# Side-chain replacements in a minibinder against an IrrE N-terminal-like domain

The target is an IrrE N-terminal-like domain-containing protein from Lactobacillaceae, and the sequence used may be one domain of it.

Target sequence: MRLKYFDTDITDNLHKLASDNHIIVENVYDLSPETPDFSIVRRQGIFMNINYDTDVSFNFRLAHELAHLVYGDGNTQKIYTFSEFGHRYEELQAHRNAIRMLMSIEMPSSPLTFMSYYRVPAWLESDVIQTYNEFKVLE

Starting minibinder, 87 residues: NFEGLSKEEIERRNAKHMIELNFNFWKNSVAPFLDEDDLKKMEKAHKEHLEAVDKAKEEELRPTALKQMLKFNDLVEEIEEEKAAQQ

Backbone model:
């Protein structure tokens, strides 16, 4: 019987990170299920499609878009769209930085717990394991 | 309301809605600093960008919307740079 994955309210922490970086996050309720979340770099805005038909959790998708705006170069693209299977450099770095961002909020009990709670795309499991081990060693 | 609409019609309305979200986001952030001529340029471009989606093939709807959003962002940045240079 599982009771709780995290003590921290992860969503509230992500919104605080956005606010601290002057990023506006808007939930959009009237976009089609096929439309990914998107962000506007120069105006520091993120539009989360509440209807987005994906297995990936809201918190992971939000962390991913935040990673573009907080840790990204800012010079290579003006608009990002969430891509679950995107492996081009910037999208891959956003996935990896999202993993680091979420673990820094609260360390999961295991890589498997992280994968399950955030519903991380399976192909990123090795990145989750590597990041987990890096954080665990530093503690 | 999506009742009675084909998949393509729904996707076209959605693509136009993305353009509207971007337009309103930029308009709300910069409108206090723009004159009437600048606002007319922005509204004219917005109309043209929506028309581009109206003409697009089903498989090109989202790419077209994203392209028009980038064009709009470039236009607003150009206007902002012109205003800054006048100061």
């Amino acid at each position: 019987m599982r009771l709780k994955y995290f003590d921290t309210d992860i969503t509230d922490n992500l919104h605080k990170l956005a606010s601290d970086n002057h990023i506006i996050v808007e939930n959009v309720y009237d976009l089609s299920p096929e439309t990914p979340d998107f962000s506007i770099v120069r105006r520091q805005g993120i539009f989360m499609n509440i209807n987005y038909d994906t297995d990936v959790s809201f918190n992971f998708r939000l962390a991913h878009e935040l990673a573009h705006l907080v840790y990204g170069d800012g010079n290579t693209q003006k608009i990002y769209t969430f891509s679950e299977f995107g492996h081009r450099y910037e999208e891959l770095q956003a996935h990896r930085n999202a993993i680091r961002m979420l673990m820094s909020i609260e360390m999961p009990s295991s890589p498997l717990t992280f994968m399950s709670y955030y519903r991380v795309p399976a192909w990123l499991e090795s990145d989750v394991i590597q990041t987990y081990n890096e954080f665990k060693v530093l503690e | 309301n999506f009742e009675g609409l084909s998949k393509e019609e729904i996707e076209r309305r959605n693509a136009k809605h993305m353009i509207e979200l971007n337009f309103n986001f930029w308009k709300n952030s910069v409108a206090p600093f723009l004159d009437e001529d600048d606002l007319k340029k922005m509204e004219k471009a917005h109309k043209e960008h929506l028309e581009a989606v109206d003409k697009a093939k089903e498989e090109e709807l989202r790419p077209t919307a994203l392209k028009q959003m980038l064009k709009f962002n470039d236009l607003v940045e150009e206007i902002e740079e012109e205003k800054a240079a006048q100061q």

The site centers on target strands that present the hydrophobic side chains of I24, V28, F38, I40, F47 and I79. Beside them runs a loop, D30 to P36, with acidic and hydroxyl groups, while R42 and R43 form a basic patch. Binder helix 1 reaches from the loop across the strands, and helix 3 meets target P36, F38, K78, I79, T81 and the arginines.

All structures and binding effects described here are predicted by computation, and none has been measured. Each step makes a replacement in the parent, meaning the best design so far, and is judged against it.

## Step 1: E77→G

Binder E77, in helix 3, lies against target R42 and forms a salt bridge with it. Replacing it with glycine leaves predicted binding about the same, and the parent stays. G77 only grazes the arginine, but binder N73 now rests against R42 and makes a backbone hydrogen bond with it, which may make up for the missing bridge.

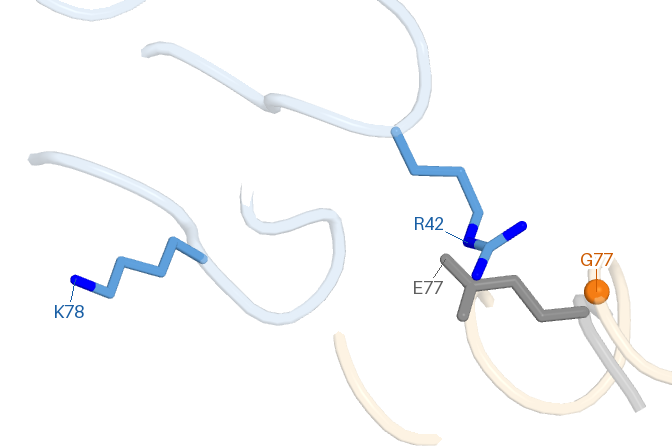
E77→G near target R42 and K78, with the old side chain in gray, the new residue in orange and target residues in blue. Throughout, dashed lines are the polar contacts of just the one model drawn; only those that persist from model to model count as bonds in the text.

## Step 2: L21→Y

In helix 1, L21 sits among target V28, F38 and F47. Tyrosine here gives a predicted loss, so leucine is kept. Y21 still touches V28 and F47 but trades F38 for target D30 and L31. It hydrogen-bonds to D30, while binder H17 loses its own bond to that residue. A longer side chain with a polar tip probably suits this hydrophobic patch less well.

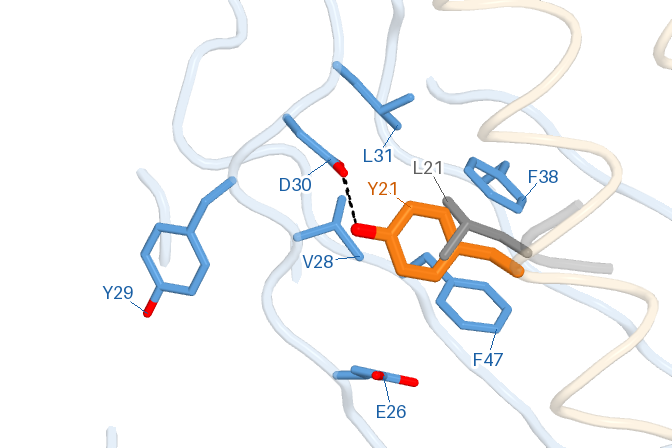
L21→Y among target V28, D30, L31, F38 and F47.

## Step 3: E80→L

Binder E80, late in helix 3, forms a salt bridge with target R43. With leucine in its place the design is far less likely to bind, by the model, and E80 stays. L80 hardly reaches the arginine and has no charge to offer it. The lost pairing is the likely cause, and unlike in step 1, no new contact appears elsewhere.

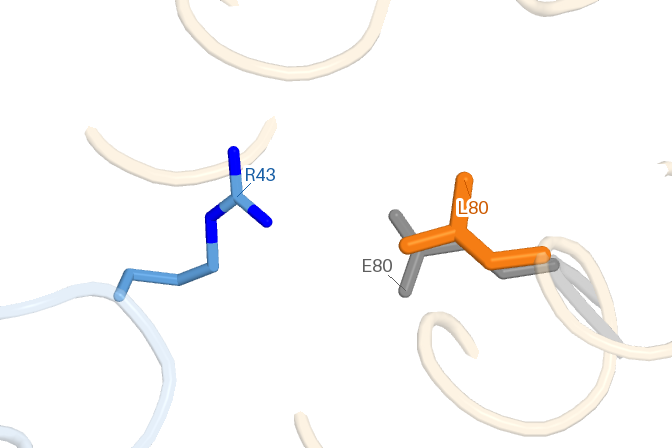
E80→L beside target R43.

## Step 4: N14→H

N14 of helix 1 nestles against target L31 and S32, hydrogen-bonding to both the backbone and the side chain of S32. Histidine brings a large predicted loss and is dropped. The model cannot place this variant reliably, so there are no new contacts to interpret. Histidine can form hydrogen bonds too, but its ring may be too bulky so close to the loop.

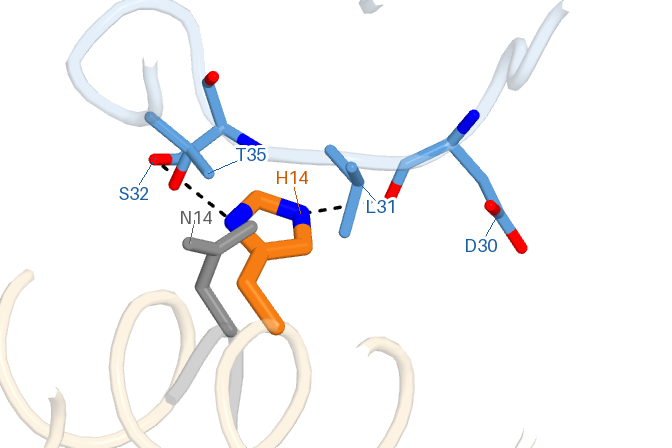
N14→H with target D30, L31, S32 and T35.

## Step 5: N14→F

The same asparagine, with its bonds to target S32, now becomes phenylalanine. The predicted loss is large, and the parent is unchanged. How this variant would sit on the target is uncertain. A phenyl ring cannot reproduce the amide's hydrogen bonds, and it presumably needs more room than the loop allows.

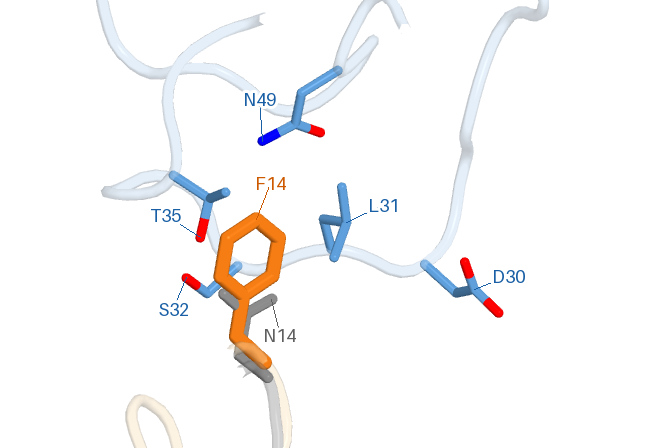
N14→F laid onto the parent's pose, near target L31, S32 and T35.

## Step 6: M18→T

One helical turn along, binder M18 leans on the ring of target F38. By the model, the threonine variant is much less likely to bind, so methionine remains. No dependable arrangement of the complex emerges. My guess is that threonine, short and partly polar, cannot cover F38 as the long, flexible methionine does.

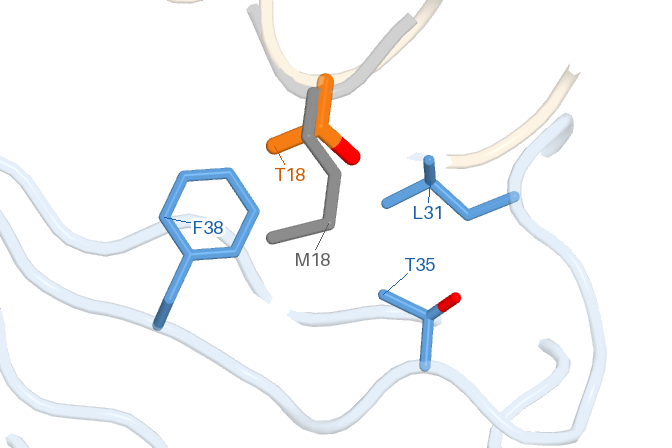
M18→T superimposed on the parent's pose, with target L31, T35 and F38.

## Step 7: H17→R

Binder H17 touches target D30 and L31 and hydrogen-bonds to D30. Arginine yields a predicted gain, and this design becomes the parent. R17 keeps the same neighbors and forms a salt bridge with D30. The charges are complementary, but this comparison cannot separate charge from shape: a polar side chain without a rigid ring may simply settle against the loop more easily.

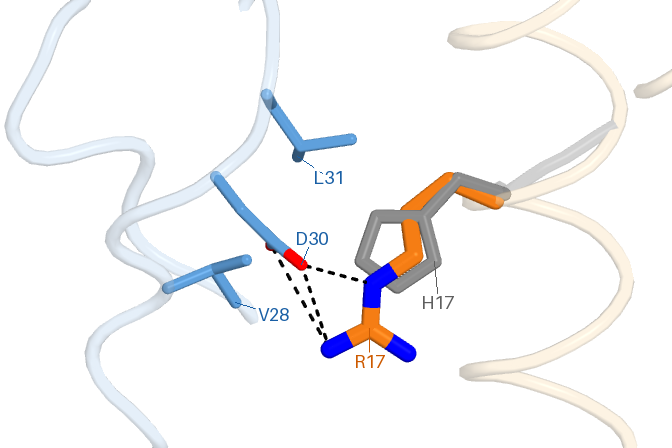
H17→R alongside target V28, D30 and L31.

## Step 8: N14→W

In the new parent, binder N14 contacts target L31, S32 and T35, with hydrogen bonds to the serine and the threonine. Putting tryptophan there causes a large predicted loss, and the replacement is discarded. Again the model finds no trustworthy placement. With histidine, phenylalanine and tryptophan all faring alike, crowding at the loop is the simplest reading.

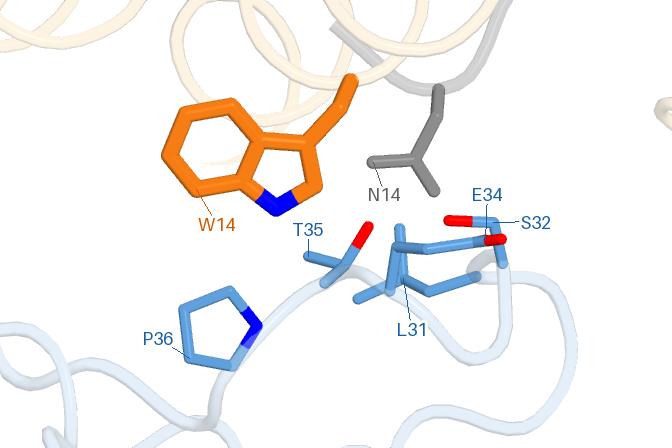
N14→W at the target loop, showing L31, S32, E34, T35 and P36.

## Step 9: R62→L

From helix 3, R62 lies along target P36 and hydrogen-bonds to the backbone of target E34. The leucine variant is less likely to bind, by the model, so arginine is retained. L62 makes no lasting contact with the target, although binder F25 picks up target I40. Leucine seems to lack both the reach and the hydrogen-bond donors that tie helix 3 to the loop.

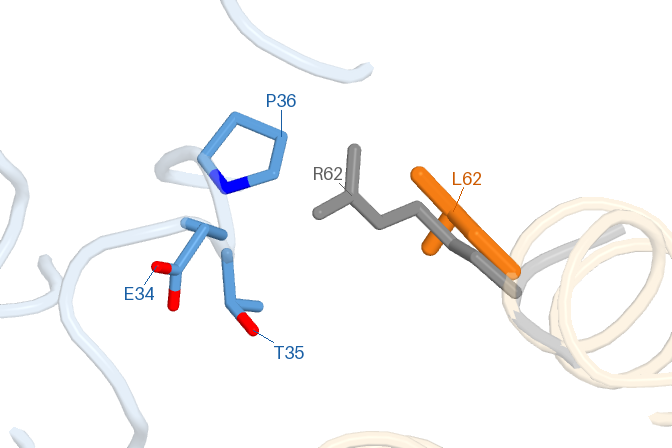
R62→L near target E34, T35 and P36.

## Step 10: N14→S

Serine replaces binder N14, whose amide bonds to target S32 and T35. The result is a large predicted gain, and the parent now carries N14→S/H17→R. S14 still touches target L31 and S32 and keeps the hydrogen bonds to the S32 backbone and to T35.

Earlier in helix 1, binder K7 gains a salt bridge with target E34, I10 comes against target S32, and E11 hydrogen-bonds to that same serine. The smaller side chain probably lets this end of the helix close in on the loop while still satisfying its polar groups.

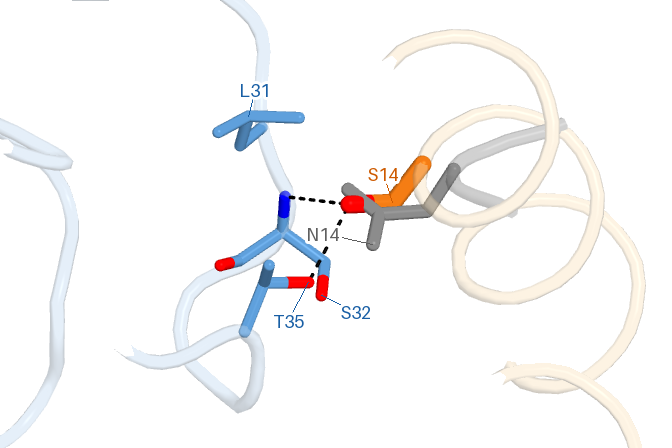
N14→S with target L31, S32 and T35.

## Step 11: M18→W

Binder M18 now rests against target T35 as well as F38. Tryptophan produces a predicted loss and is not carried forward. W18 keeps those partners and spreads onto target L31, P36 and T81, so the contacts alone do not explain the result. Perhaps the rigid ring fits awkwardly where methionine can bend to the surface.

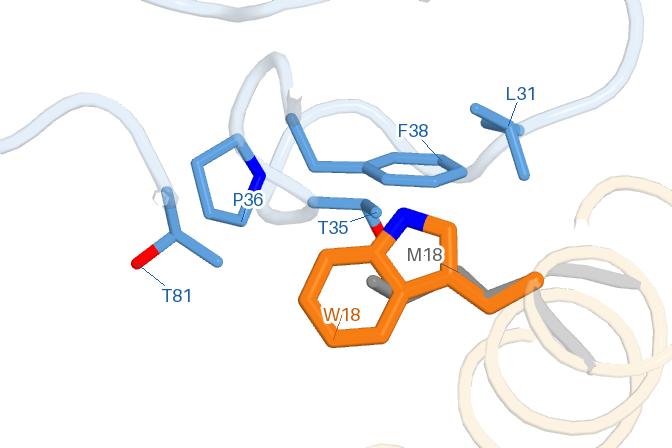
M18→W among target L31, T35, P36, F38 and T81.

## Step 12: D74→W

D74, in helix 3, makes a salt bridge with target K78. The model sees no real change with tryptophan, and the parent keeps its aspartate. W74 lies against target Q77, which also gains a contact from binder N73 and a hydrogen bond from binder E77. Neither position 74 nor E77 pairs with K78 any longer, so one set of interactions appears to substitute for another.

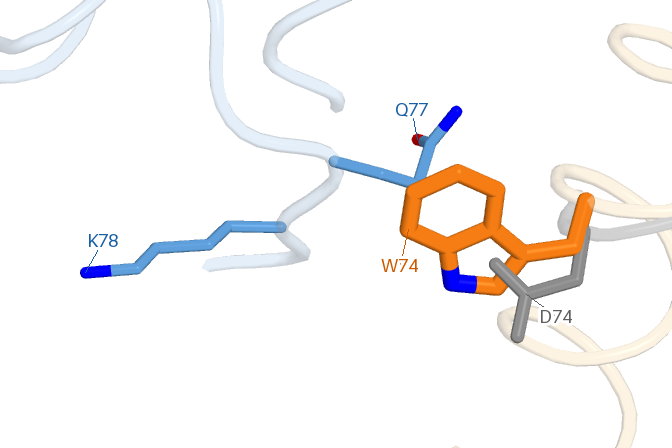
D74→W beside target Q77 and K78.

## Step 13: R17→K

Binder R17 lies across target D30 and L31, paired with the D30 carboxylate. Lysine comes out about level in predicted binding, so R17 stays. K17 reproduces both the contacts and the salt bridge, suggesting that arginine's guanidinium group is not specifically required.

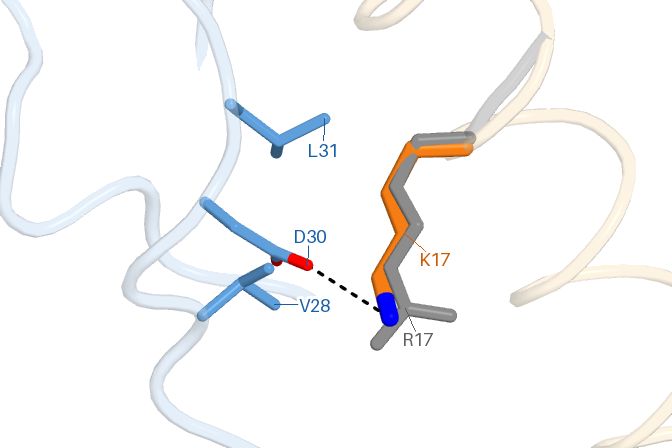
R17→K with target V28, D30 and L31.

## Step 14: D74→L

Binder D74, the partner of target K78, is replaced this time by leucine. Predicted binding holds steady, and the parent is retained. L74 and binder L70 touch target Q77, and binder E77 hydrogen-bonds to it. Meanwhile the salt bridges to K78 disappear and L70 leaves target I79. Since acidic, aromatic and aliphatic side chains perform alike, position 74 looks permissive.

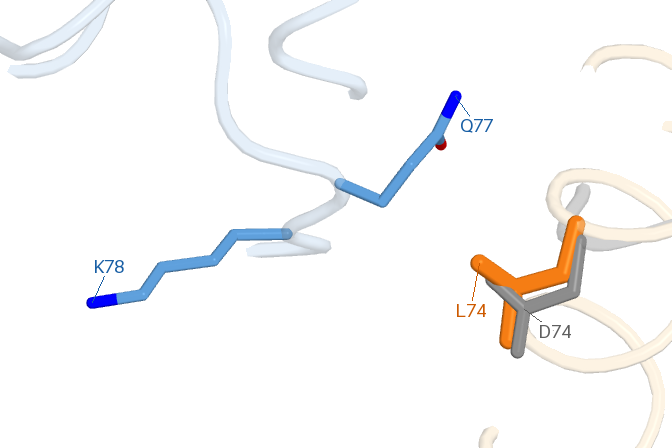
D74→L next to target Q77 and K78.

## Step 15: W26→V

In the current parent, W26 of helix 1 covers target I40, R42 and R43. Valine makes the design more likely to bind, by the model, and joins S14 and R17 in the parent. V26 touches I40 and R43, gives up R42 and adds nothing new, so the contacts offer no direct explanation. A compact aliphatic group may fit beside the arginines more comfortably than an indole.

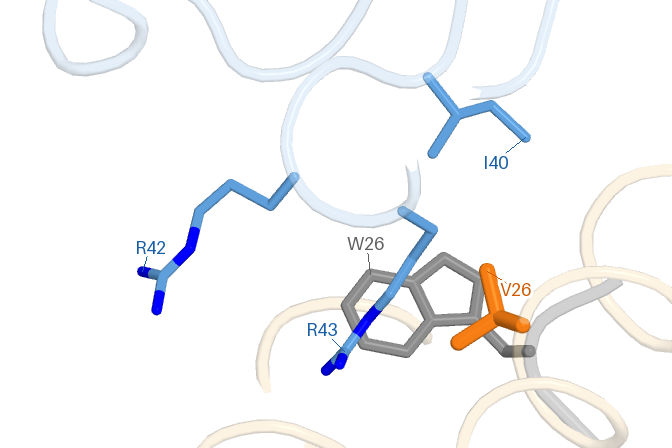
W26→V with target I40, R42 and R43.

## Step 16: V26→I

Binder V26, in contact with target I40 and R43, is lengthened by one carbon to isoleucine. The prediction is essentially unchanged, and valine is kept. I26 meets R43 but no longer I40. Either branched side chain seems to serve, and touching I40 from this position appears dispensable.

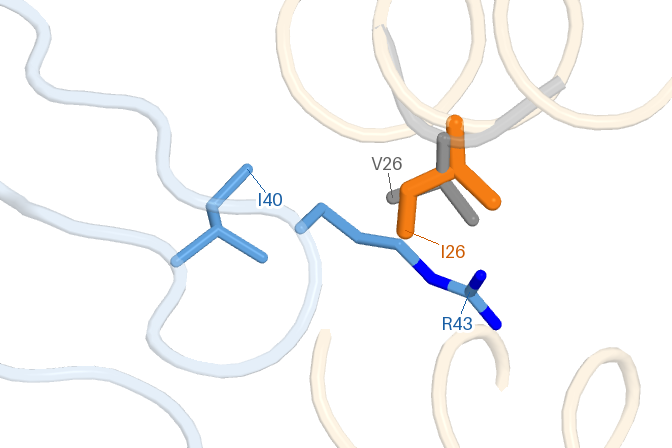
V26→I near target I40 and R43.

## Step 17: R17→N

Asparagine replaces binder R17, which touches target L31 and forms the salt bridge with D30. By the model, the variant is about as likely to bind as the parent, which stands. N17 sits against D30 and hydrogen-bonds to its backbone. Elsewhere, binder M18 gains target L31, and binder E80 gains a salt bridge with target R42. A positive charge at position 17 therefore looks optional, though these other contacts may be compensating.

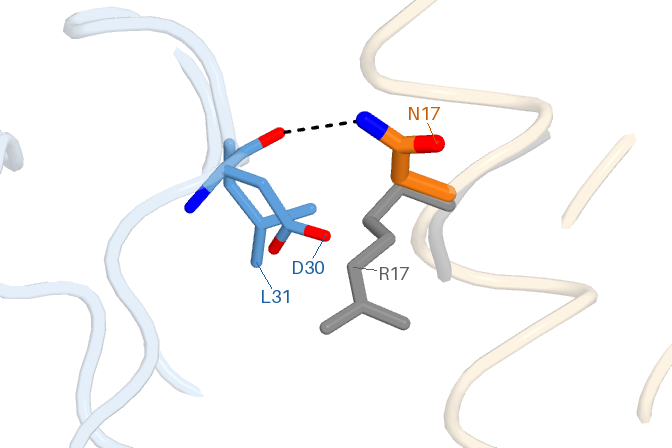
R17→N beside target D30 and L31.

## The best design

The best design of the series carries N14→S/H17→R/W26→V. It shows a large predicted gain over the start, and its interface is modelled with confidence.

Final sequence: NFEGLSKEEIERRSAKRMIELNFNFVKNSVAPFLDEDDLKKMEKAHKEHLEAVDKAKEEELRPTALKQMLKFNDLVEEIEEEKAAQQ

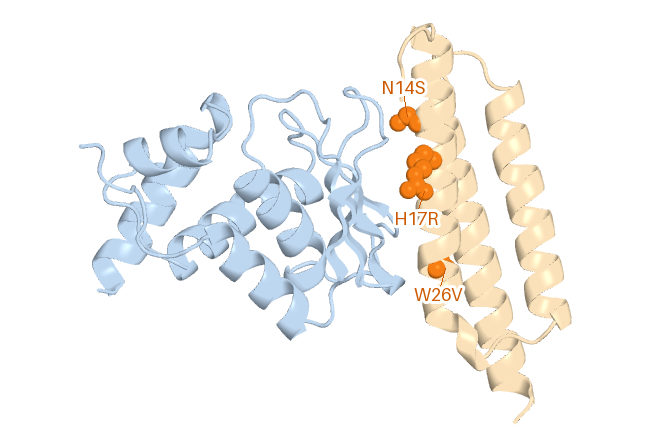
The whole final complex, with the target in pale blue, the binder in pale orange and the side chains of N14→S/H17→R/W26→V as orange spheres.

## What this target wants from a binder

At the target's D30 to P36 loop, the predictions favor a small hydrogen-bonding residue at binder position 14. Serine does much better than asparagine, and every ring tried there brings a large predicted loss. Position 17 suits a polar partner for target D30, with arginine preferred to histidine and matched by lysine or asparagine.

Over the strands, the predictions favor medium-sized hydrophobic side chains: methionine at 18 against target F38, leucine at 21 among target V28, F38 and F47, and valine or isoleucine at 26. The large aromatics tried at these positions do worse even when they touch more of the target, and threonine at 18 is especially costly. Binder N22, F25, L66, M69 and L70 also line the interface, but their preferences are untested.

On helix 3, the model favors keeping R62 for the target E34 backbone and E80 for target R43, and avoiding leucine at either. Binder D74 and E77 can each give up a salt bridge with little predicted effect, possibly because neighboring residues form other contacts.